Side-chain replacements in an antibody against a PadR family regulator

The target is a PadR family transcriptional regulator from Mycoplasmatota, or possibly one domain of it. The site is mostly helical, with both hydrophobic and charged patches.

Target sequence: MNTQMKKGIVELCIMKLIQHKKSSTFEILSKMKNLEVSENTIYPILRRLYSDGFLKQEKANNEVGAPRKYYDLTDRGLEQLNLLMGEWEEFTHSVNQILKGENHE

Starting antibody Fv: VH: QVQLQQSGPEVVKPGASVKMSCKASGYTFTSYAMHWVRQKPGQGLDWIGYIQPDDGDADYDEKFKGKATLTSDTSTSTAYMELSSLRSEDTAVYYCARLATSTLGGDAENYWGQGTLVTVSS VL: DIVMTQSPDSLAVSLGERVTMNCKSSQSLFYFLYNKSDLAWYQQKPGQSPKLLIYWASTRQSGVPDRFSGSGSGTDFTLTISSVQAEDVAVYYCQQGFEGYTFGGGTKLEIK

The two are predicted to dock like this:
């Protein structure tokens, strides 16, 4: 899967991680490293998600050894995540039908 | 209704700095980034950068780093841009804008200020 | 960096004519799960701020007349005005939002 196709999937994964638990940039990078996604892909996506009103930032009160900022989803961001989840489910269902020798839902 | 009201025109000498404002109303100021765009006379649109008002983080196009400084005041719902060390080629209209596009199920949230003309006269 | 190239630089047409203008990006703007390309078209009339016409390459913004349509995907995009009106005199800009924010150089539309 080329870098262009990965951007949509990475966006979905980032939003899902944040929905599960509000997350610092460091936590997002660490989790996405397991999927072999680089900082050069993640930072532009975070900036876009914020610009579109999908993310909000909260300050941590912990001053020592902890990240200063956490991301959480806005209401608009949660709606977007649900729509992207729907698109992902439809796509993966269609792909699995083809890979298993079925081509219709 | 969303409005972005920009400060009035400025005439300044080379070497000076200018700080312009963009007052937002009709939406939650901290929910969206505020973008800034330059348009030189008779020319196209150049993206300058944006600011995230809730924490004051800003990001800039490379050619505006060191030239533009973006700030905001959440208590007045106002974004600011300061341009430093002005030269005649900095003469332009400067727009603030909210450039959020539509989601799969949402509306486009695209709004522009009226522009601030900065004239650098030698 | 994504470079946006518009053509032609200017057009002069008669009222009621069909107009086509082009925008090309140096990289694909296609967003996988969106199944759309992140390309917007703006209209800027003389002395006015830019106004969004089209987003996601082909979705018309509310209040934009249906004589305006966008098409294309990936790297090649077209704005079409099916029957040009006098009020359509403007410069038209494409803009990518896939990676950063970059505008094309514009296409100026005039009436003969």
């Amino acid at each position: 899967m080329n870098t262009q196709m990965k951007k949509g999937i990475v966006e979905l994964c980032i939003m899902k991680l944040i929905q599960h638990k509000k997350s610092s940039t460091f936590e997002i990078l660490s989790k996405m490293k397991n999927l072999e996604v680089s900082e050069n892909t993640i930072y532009p996506i975070l900036r876009r998600l914020y610009s579109d009103g999908f993310l909000k930032q909260e300050k941590a009160n912990n001053e020592v050894g902890a990240p200063r900022k956490y991301y959480d989803l806005t209401d608009r961001g949660l709606e977007q995540l649900n729509l992207l989840m729907g698109e992902w489910e439809e796509f993966t269902h269609s792909v699995n039908q083809i890979l298993k020798g079925e081509n219709h839902e | 209704q969303v409005q972005l009201q920009q400060s009035g025109p400025e005439v300044v000498k080379p070497g000076a700095s200018v700080k312009m404002s963009c007052k937002a109303s009709g939406y939650t100021f901290t929910s969206y980034a505020m973008h800034w765009v330059r348009q030189k006379p008779g020319q196209g649109l150049d993206w300058i950068g944006y600011i995230q008002p809730d924490d004051g983080d800003a990001d800039y196009d490379e050619k505006f780093k060191g030239k533009a400084t973006l700030t905001s005041d959440t208590s007045t719902s106002t974004a600011y841009m300061e341009l430093s060390s002005l030269r005649s080629e900095d003469t332009a209209v400067y727009y603030c804008a909210r450039l959020a596009t539509s989601t799969l199920g949402g509306d486009a949230e695209n709004y522009w200020g009226q522009g601030t003309l900065v004239t650098v006269s030698s | 960096d994504i470079v946006m190239t518009q053509s032609p630089d200017s057009l002069a047409v008669s009222l009621g004519e069909r107009v086509t203008m082009n925008c090309k990006s140096s990289q694909s703007l296609f967003y996988f799960l969106y199944n759309k390309s992140d390309l917007a078209w703006y209209q800027q009339k003389p002395g006015q701020s830019p106004k969004l016409l089209i987003y996601w390459a082909s979705t018309r913004q509310s209040g934009v007349p249906d004589r305006f349509s966008g098409s294309g995907s990936g790297t090649d995009f077209t704005l079409t005005i099916s029957s040009v009106q006098a009020e359509d005199v403007a410069v038209y800009y494409c803009q990518q939002g896939f990676e950063g924010y970059t505008f094309g150089g514009g296409t100026k539309l005039e009436i003969k």

Antibody residues are marked HC (heavy chain) or LC (light chain), and unmarked residues belong to the target. Numbering is sequential along each chain. All structures and binding effects here are computed, not measured. Each candidate is built on and compared with the current lead, initially the starting Fv.

1. The first candidate is HC Y32F + HC S102T. The tyrosine lies against D52, G53 and R76, while the serine makes no stable contact. Under this variant, interaction with the target is predicted to be favoured, and it becomes the current lead. The phenylalanine keeps the same neighbours. The threonine packs and hydrogen-bonds with D52, and its backbone bonds to Q80. These new links may explain the gain, but neither replacement is tested alone.

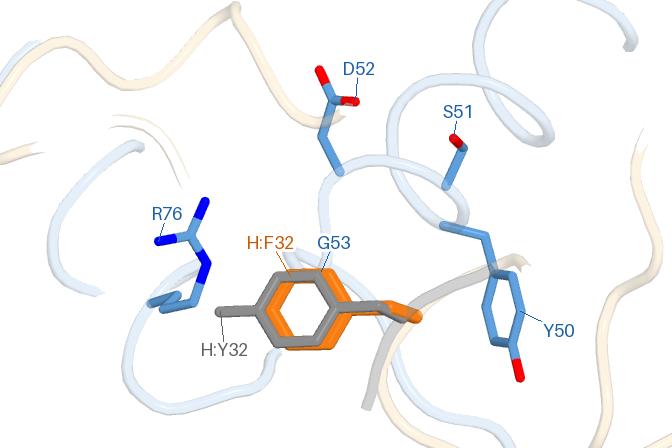
HC Y32F beside target D52, G53 and R76, with the old side chain gray, the new one orange and target residues blue. Throughout, dashed lines are the polar contacts of just the one model drawn; some don't hold up in repeat predictions, and the text doesn't count them.

2. LC L33R replaces a CDR-L1 leucine nestled among G8, L12, L84, E87 and W88. Predicted affinity declines sharply, and the model cannot place the antibody reliably. This largely nonpolar pocket probably cannot accommodate a long, charged side chain.

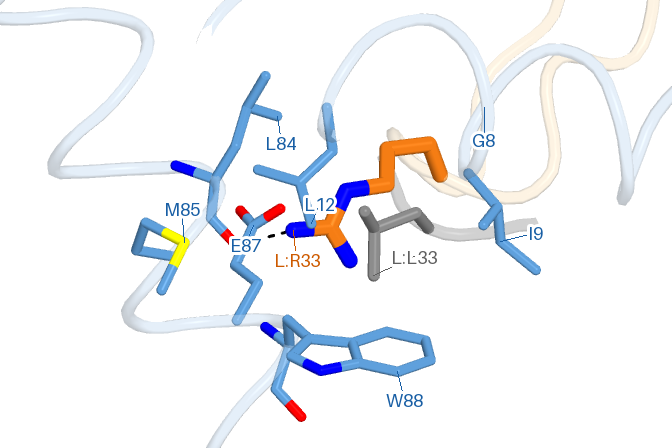
LC L33R with target G8, L12, L84, E87 and W88.

3. HC T101L changes a CDR-H3 threonine that only grazes D52. The predicted consequence is weakened binding. Leucine adds no real contact, and the backbone bond from HC T102 to Q80 disappears, suggesting a disturbed loop.

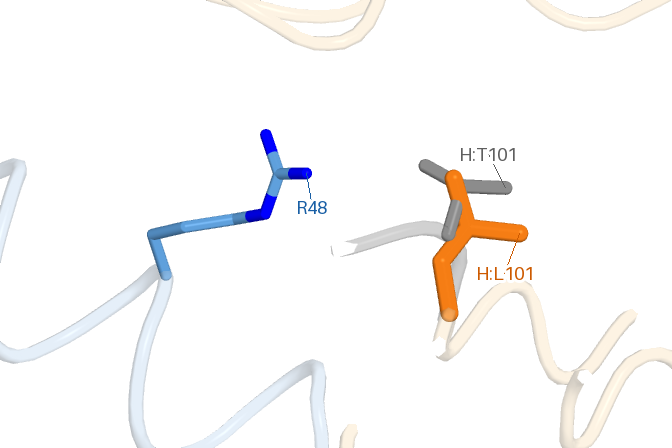
HC T101L near target R48.

4. LC Y31G removes a ring that rests on K7 and hydrogen-bonds to R48. Interaction is expected to be strongly disfavoured, and no dependable binding arrangement emerges. Glycine offers nothing to pack against K7 and may also loosen CDR-L1.

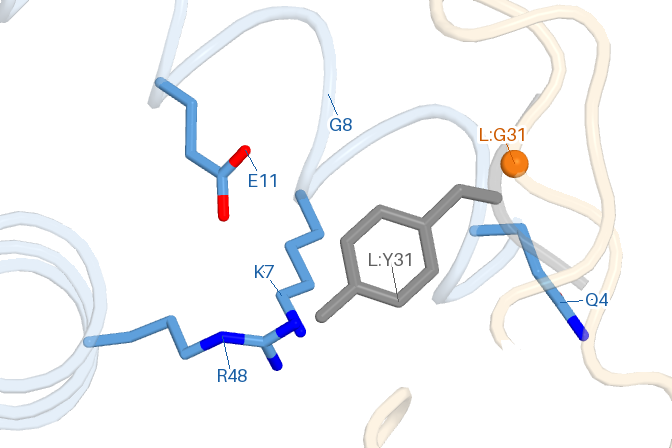
LC Y31G with target K7, G8, E11 and R48.

5. HC A100I enlarges a CDR-H3 alanine that sits against D52. Predicted affinity improves greatly, making this the current lead. Isoleucine still contacts D52, while hydrogen bonds rearrange elsewhere: HC Q52 gains one to the Y50 backbone, HC H35 loses one to S51, and HC D55 trades Q57 for a salt bridge with R47. The branched side chain may fill spare room and reseat the heavy chain.

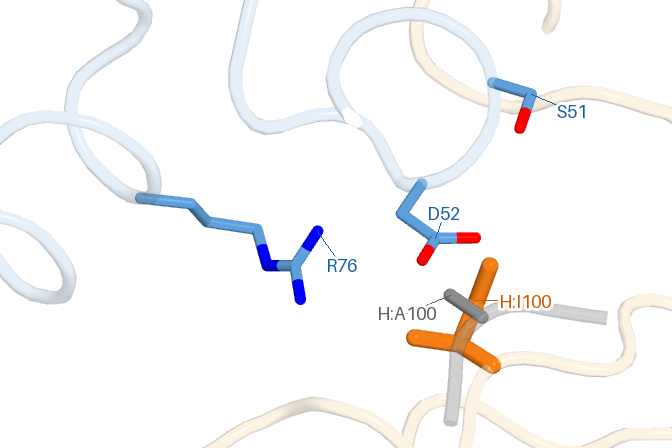
HC A100I with target S51, D52 and R76.

6. LC Y31T + LC Y34E replaces two tyrosines. The first leans on K7; the second contacts G8, E11 and L84 and hydrogen-bonds to E11. The computed consequence is much weaker binding, with no reliable pose. Glutamate beside E11 would invite repulsion, and threonine may offer too little nonpolar surface, but their effects cannot be separated.

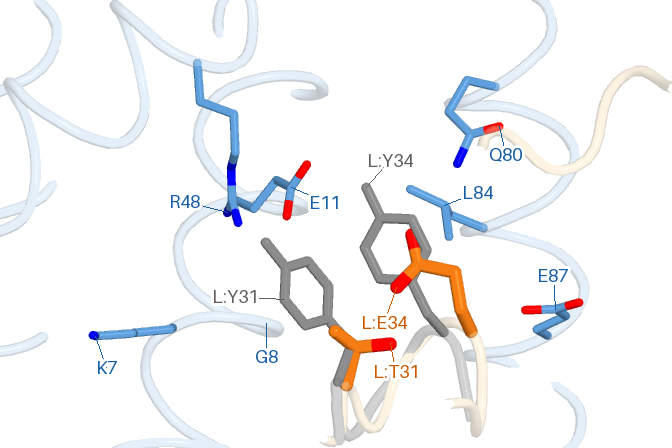
LC Y31T + LC Y34E with target K7, G8, E11 and L84.

7. LC F30T alters a CDR-L1 residue that just brushes Q4. Interaction is predicted to be essentially unaffected, so the current lead stays. Threonine is equally peripheral, suggesting that the ring contributes little to the interface.

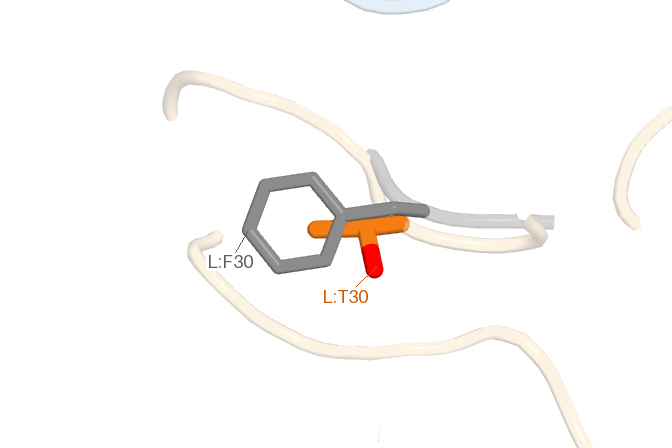
LC F30T, with no target residue near enough to draw.

8. HC A58I changes a CDR-H2 alanine in marginal contact with R47. Modelled affinity holds steady, and the replacement is not kept. The new residue bonds to R47 through its backbone, and the R47 salt bridge passes from HC D55 to HC D57. These exchanges probably cancel out.

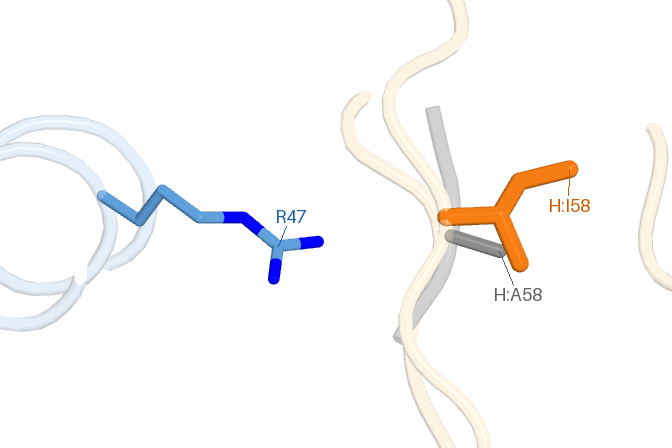
HC A58I near target R47.

9. LC Y31I returns to the tyrosine lying against K7. The predicted consequence is strengthened binding, and this becomes the current lead. Isoleucine retains the K7 contact, while LC S28 and the LC F32 backbone gain contacts with Q4, although some heavy-chain links to R47 are lost. A compact hydrophobic group probably covers the lysine's hydrocarbon stem while letting the loop settle closer.

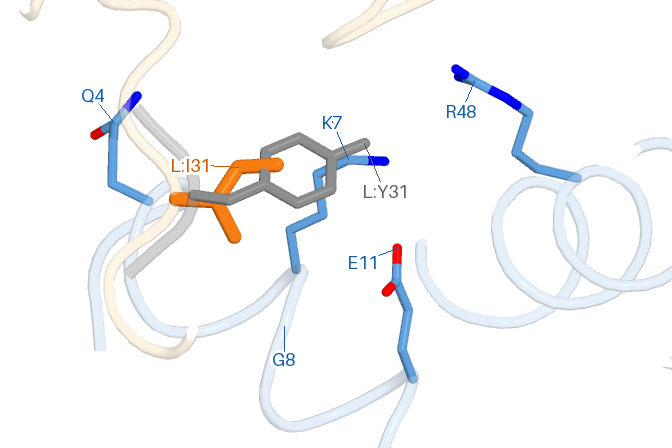
LC Y31I with target Q4, K7, G8 and E11.

10. HC D54S + LC Y34L changes an aspartate that packs and hydrogen-bonds with target Y50, and the tyrosine that contacts G8 and L84 and bonds to E11 and Q80. Interaction is predicted to be heavily disfavoured, with no trustworthy pose. Leucine cannot make the tyrosine's hydrogen bonds, and serine may not reach Y50. Either could be responsible.

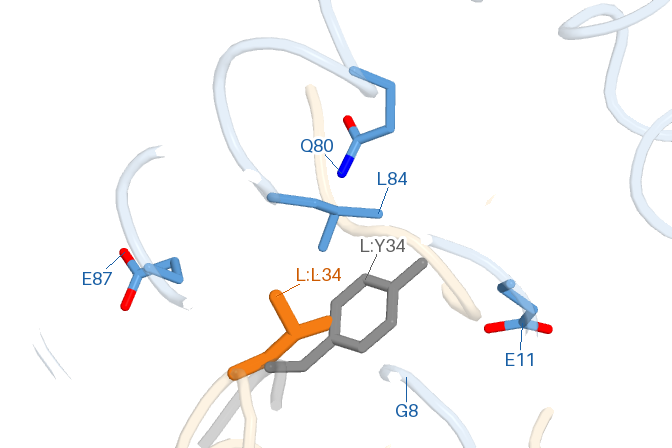
LC Y34L with target G8, E11, Q80 and L84.

11. HC T103L replaces a CDR-H3 threonine hydrogen-bonded to R76. Computed affinity holds steady, and the current lead is retained. Leucine packs against F54 and R76, which perhaps offsets both the lost bond and a new approach between the like charges of HC R98 and R76.

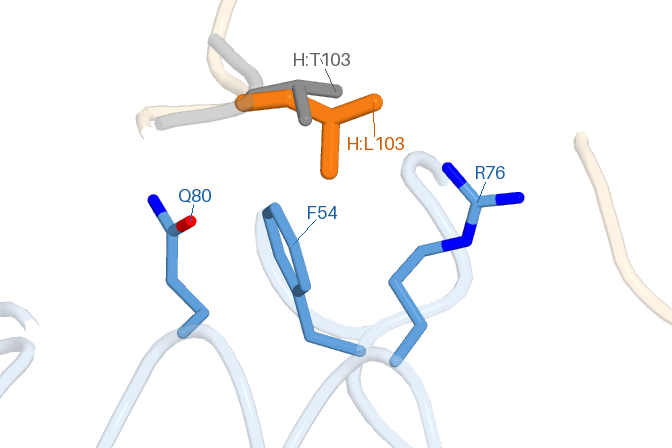
HC T103L with target F54, R76 and Q80.

12. HC L99I swaps a CDR-H3 leucine that has no lasting target contact. The expected consequence is preserved binding, and the replacement is set aside. Isoleucine hardly reaches D52, and links from HC D57 and HC D59 to R47 return without evident benefit.

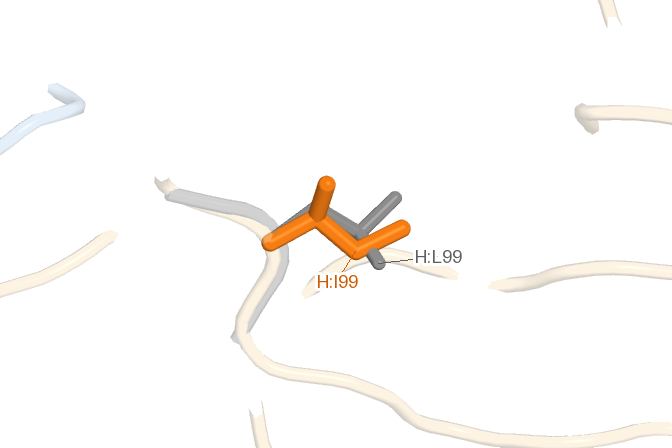
HC L99I, with no target residue close enough to show.

13. LC L33Y again changes the leucine among G8, L12, L84, E87 and W88. Interaction is predicted to be strongly disfavoured. Tyrosine still occupies the pocket, reaching I9 and bonding to the L84 backbone, but HC T102 loses its bond to D52 and HC D55 its bridge to R47. The larger ring may shift the whole antibody, so new contacts need not mean a better fit.

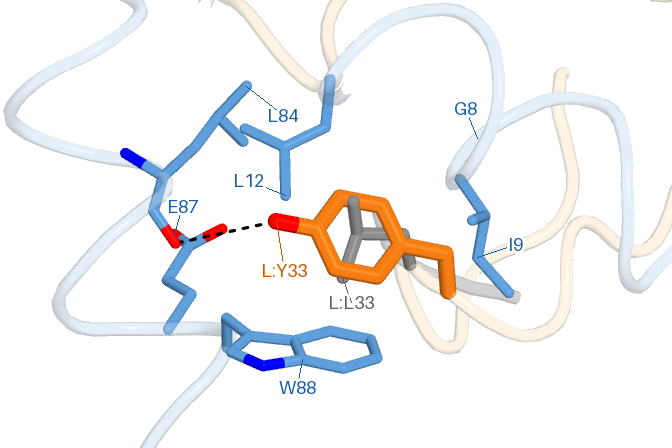
LC L33Y with target G8, I9, L12, L84 and W88.

14. LC L33N + LC F98W pairs that pocket leucine with a CDR-L3 phenylalanine lying along T3, Q4 and K7. Predicted affinity declines. Tryptophan keeps the phenylalanine's contacts, whereas asparagine engages only G8, bonding to its backbone. Lost hydrophobic packing is the likelier cause, though neither replacement is isolated.

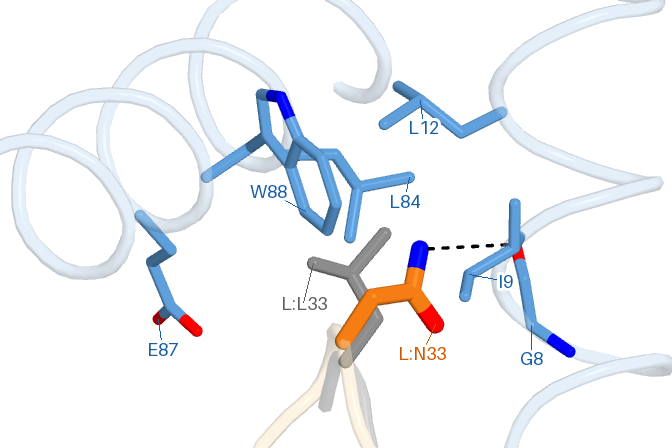
LC L33N with target G8, L12, L84 and W88.

15. HC L104E + LC Y101Q changes a leucine resting on Q80, L83 and L84, with a backbone bond to Q80, and a tyrosine that packs and hydrogen-bonds with R48. The modelled consequence is weakened binding. Glutamate loses L84 and the backbone bond, and glutamine scarcely meets R48. A charge on the nonpolar patch and the missing ring may both contribute.

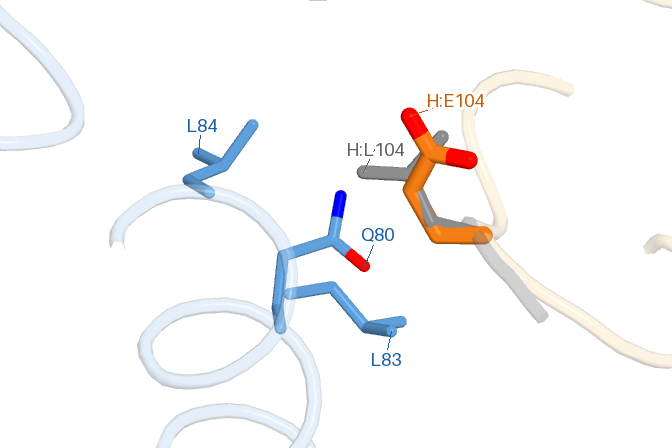
HC L104E with target Q80, L83 and L84.

16. LC I31K replaces the isoleucine against K7. Interaction is expected to be disfavoured. Lysine forms a salt bridge with E11, but the K7 packing goes, LC L33 loses G8 and L84, and LC F32 loses its backbone bond to Q4. The ion pair apparently does not repay the disrupted packing.

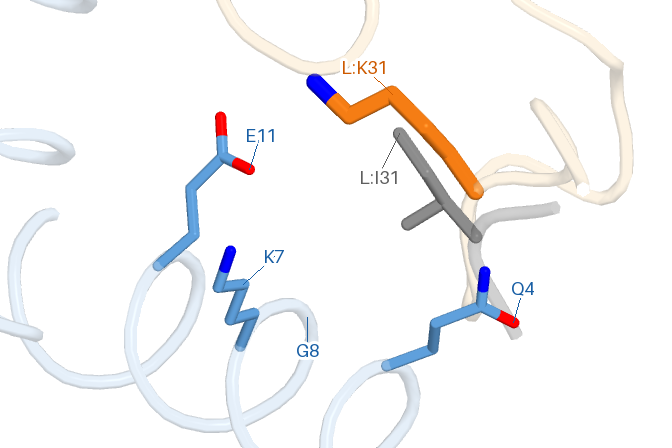
LC I31K with target Q4, K7 and E11.

17. HC F32G removes the CDR-H1 ring beside D52, G53 and R76. Predicted affinity holds steady, and the current lead stands. Glycine only skims Y50, S51 and G53, while HC D57 gains a salt bridge to R47. The contacts do not clearly explain this tolerance, but the ring appears dispensable.

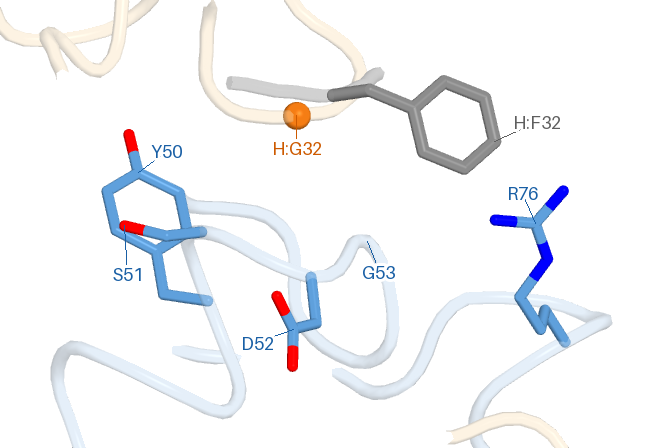
HC F32G with target Y50, S51, D52, G53 and R76.

The best design overall is candidate 9, carrying HC Y32F + HC S102T + HC A100I + LC Y31I. Its interface is confidently modelled, and it is predicted to bind far better than the starting Fv.

Final sequence: VH: QVQLQQSGPEVVKPGASVKMSCKASGYTFTSFAMHWVRQKPGQGLDWIGYIQPDDGDADYDEKFKGKATLTSDTSTSTAYMELSSLRSEDTAVYYCARLITTTLGGDAENYWGQGTLVTVSS VL: DIVMTQSPDSLAVSLGERVTMNCKSSQSLFIFLYNKSDLAWYQQKPGQSPKLLIYWASTRQSGVPDRFSGSGSGTDFTLTISSVQAEDVAVYYCQQGFEGYTFGGGTKLEIK

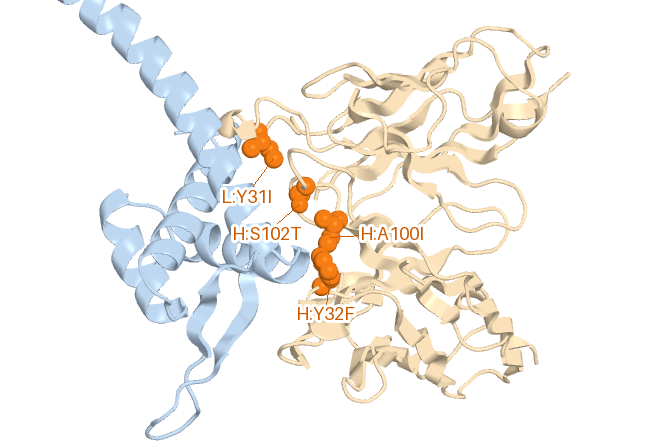
The whole final complex, with the target pale blue, the antibody pale orange and the side chains that differ from the start as orange spheres.

For this target, the predictions favour close nonpolar packing supported by hydrogen bonds. In the light chain, they favour leucine at LC 33 in the pocket lined by L12, L84 and W88, and isoleucine at LC 31 against K7. In the heavy chain, isoleucine at HC 100 beside D52 gives the largest predicted gain. Evidence from paired replacements, which is less direct, supports threonine at HC 102, tyrosine at LC 34 by E11 and Q80, aspartate at HC 54 by Y50, leucine at HC 104 by L83 and L84, and tyrosine at LC 101 by R48.

HC 32, 58, 99 and 103 and LC 30 tolerate the replacements tried. The predictions argue against charged, polar or oversized groups at LC 33, glycine or lysine at LC 31, leucine at HC 101, and giving up snug packing to gain a salt bridge.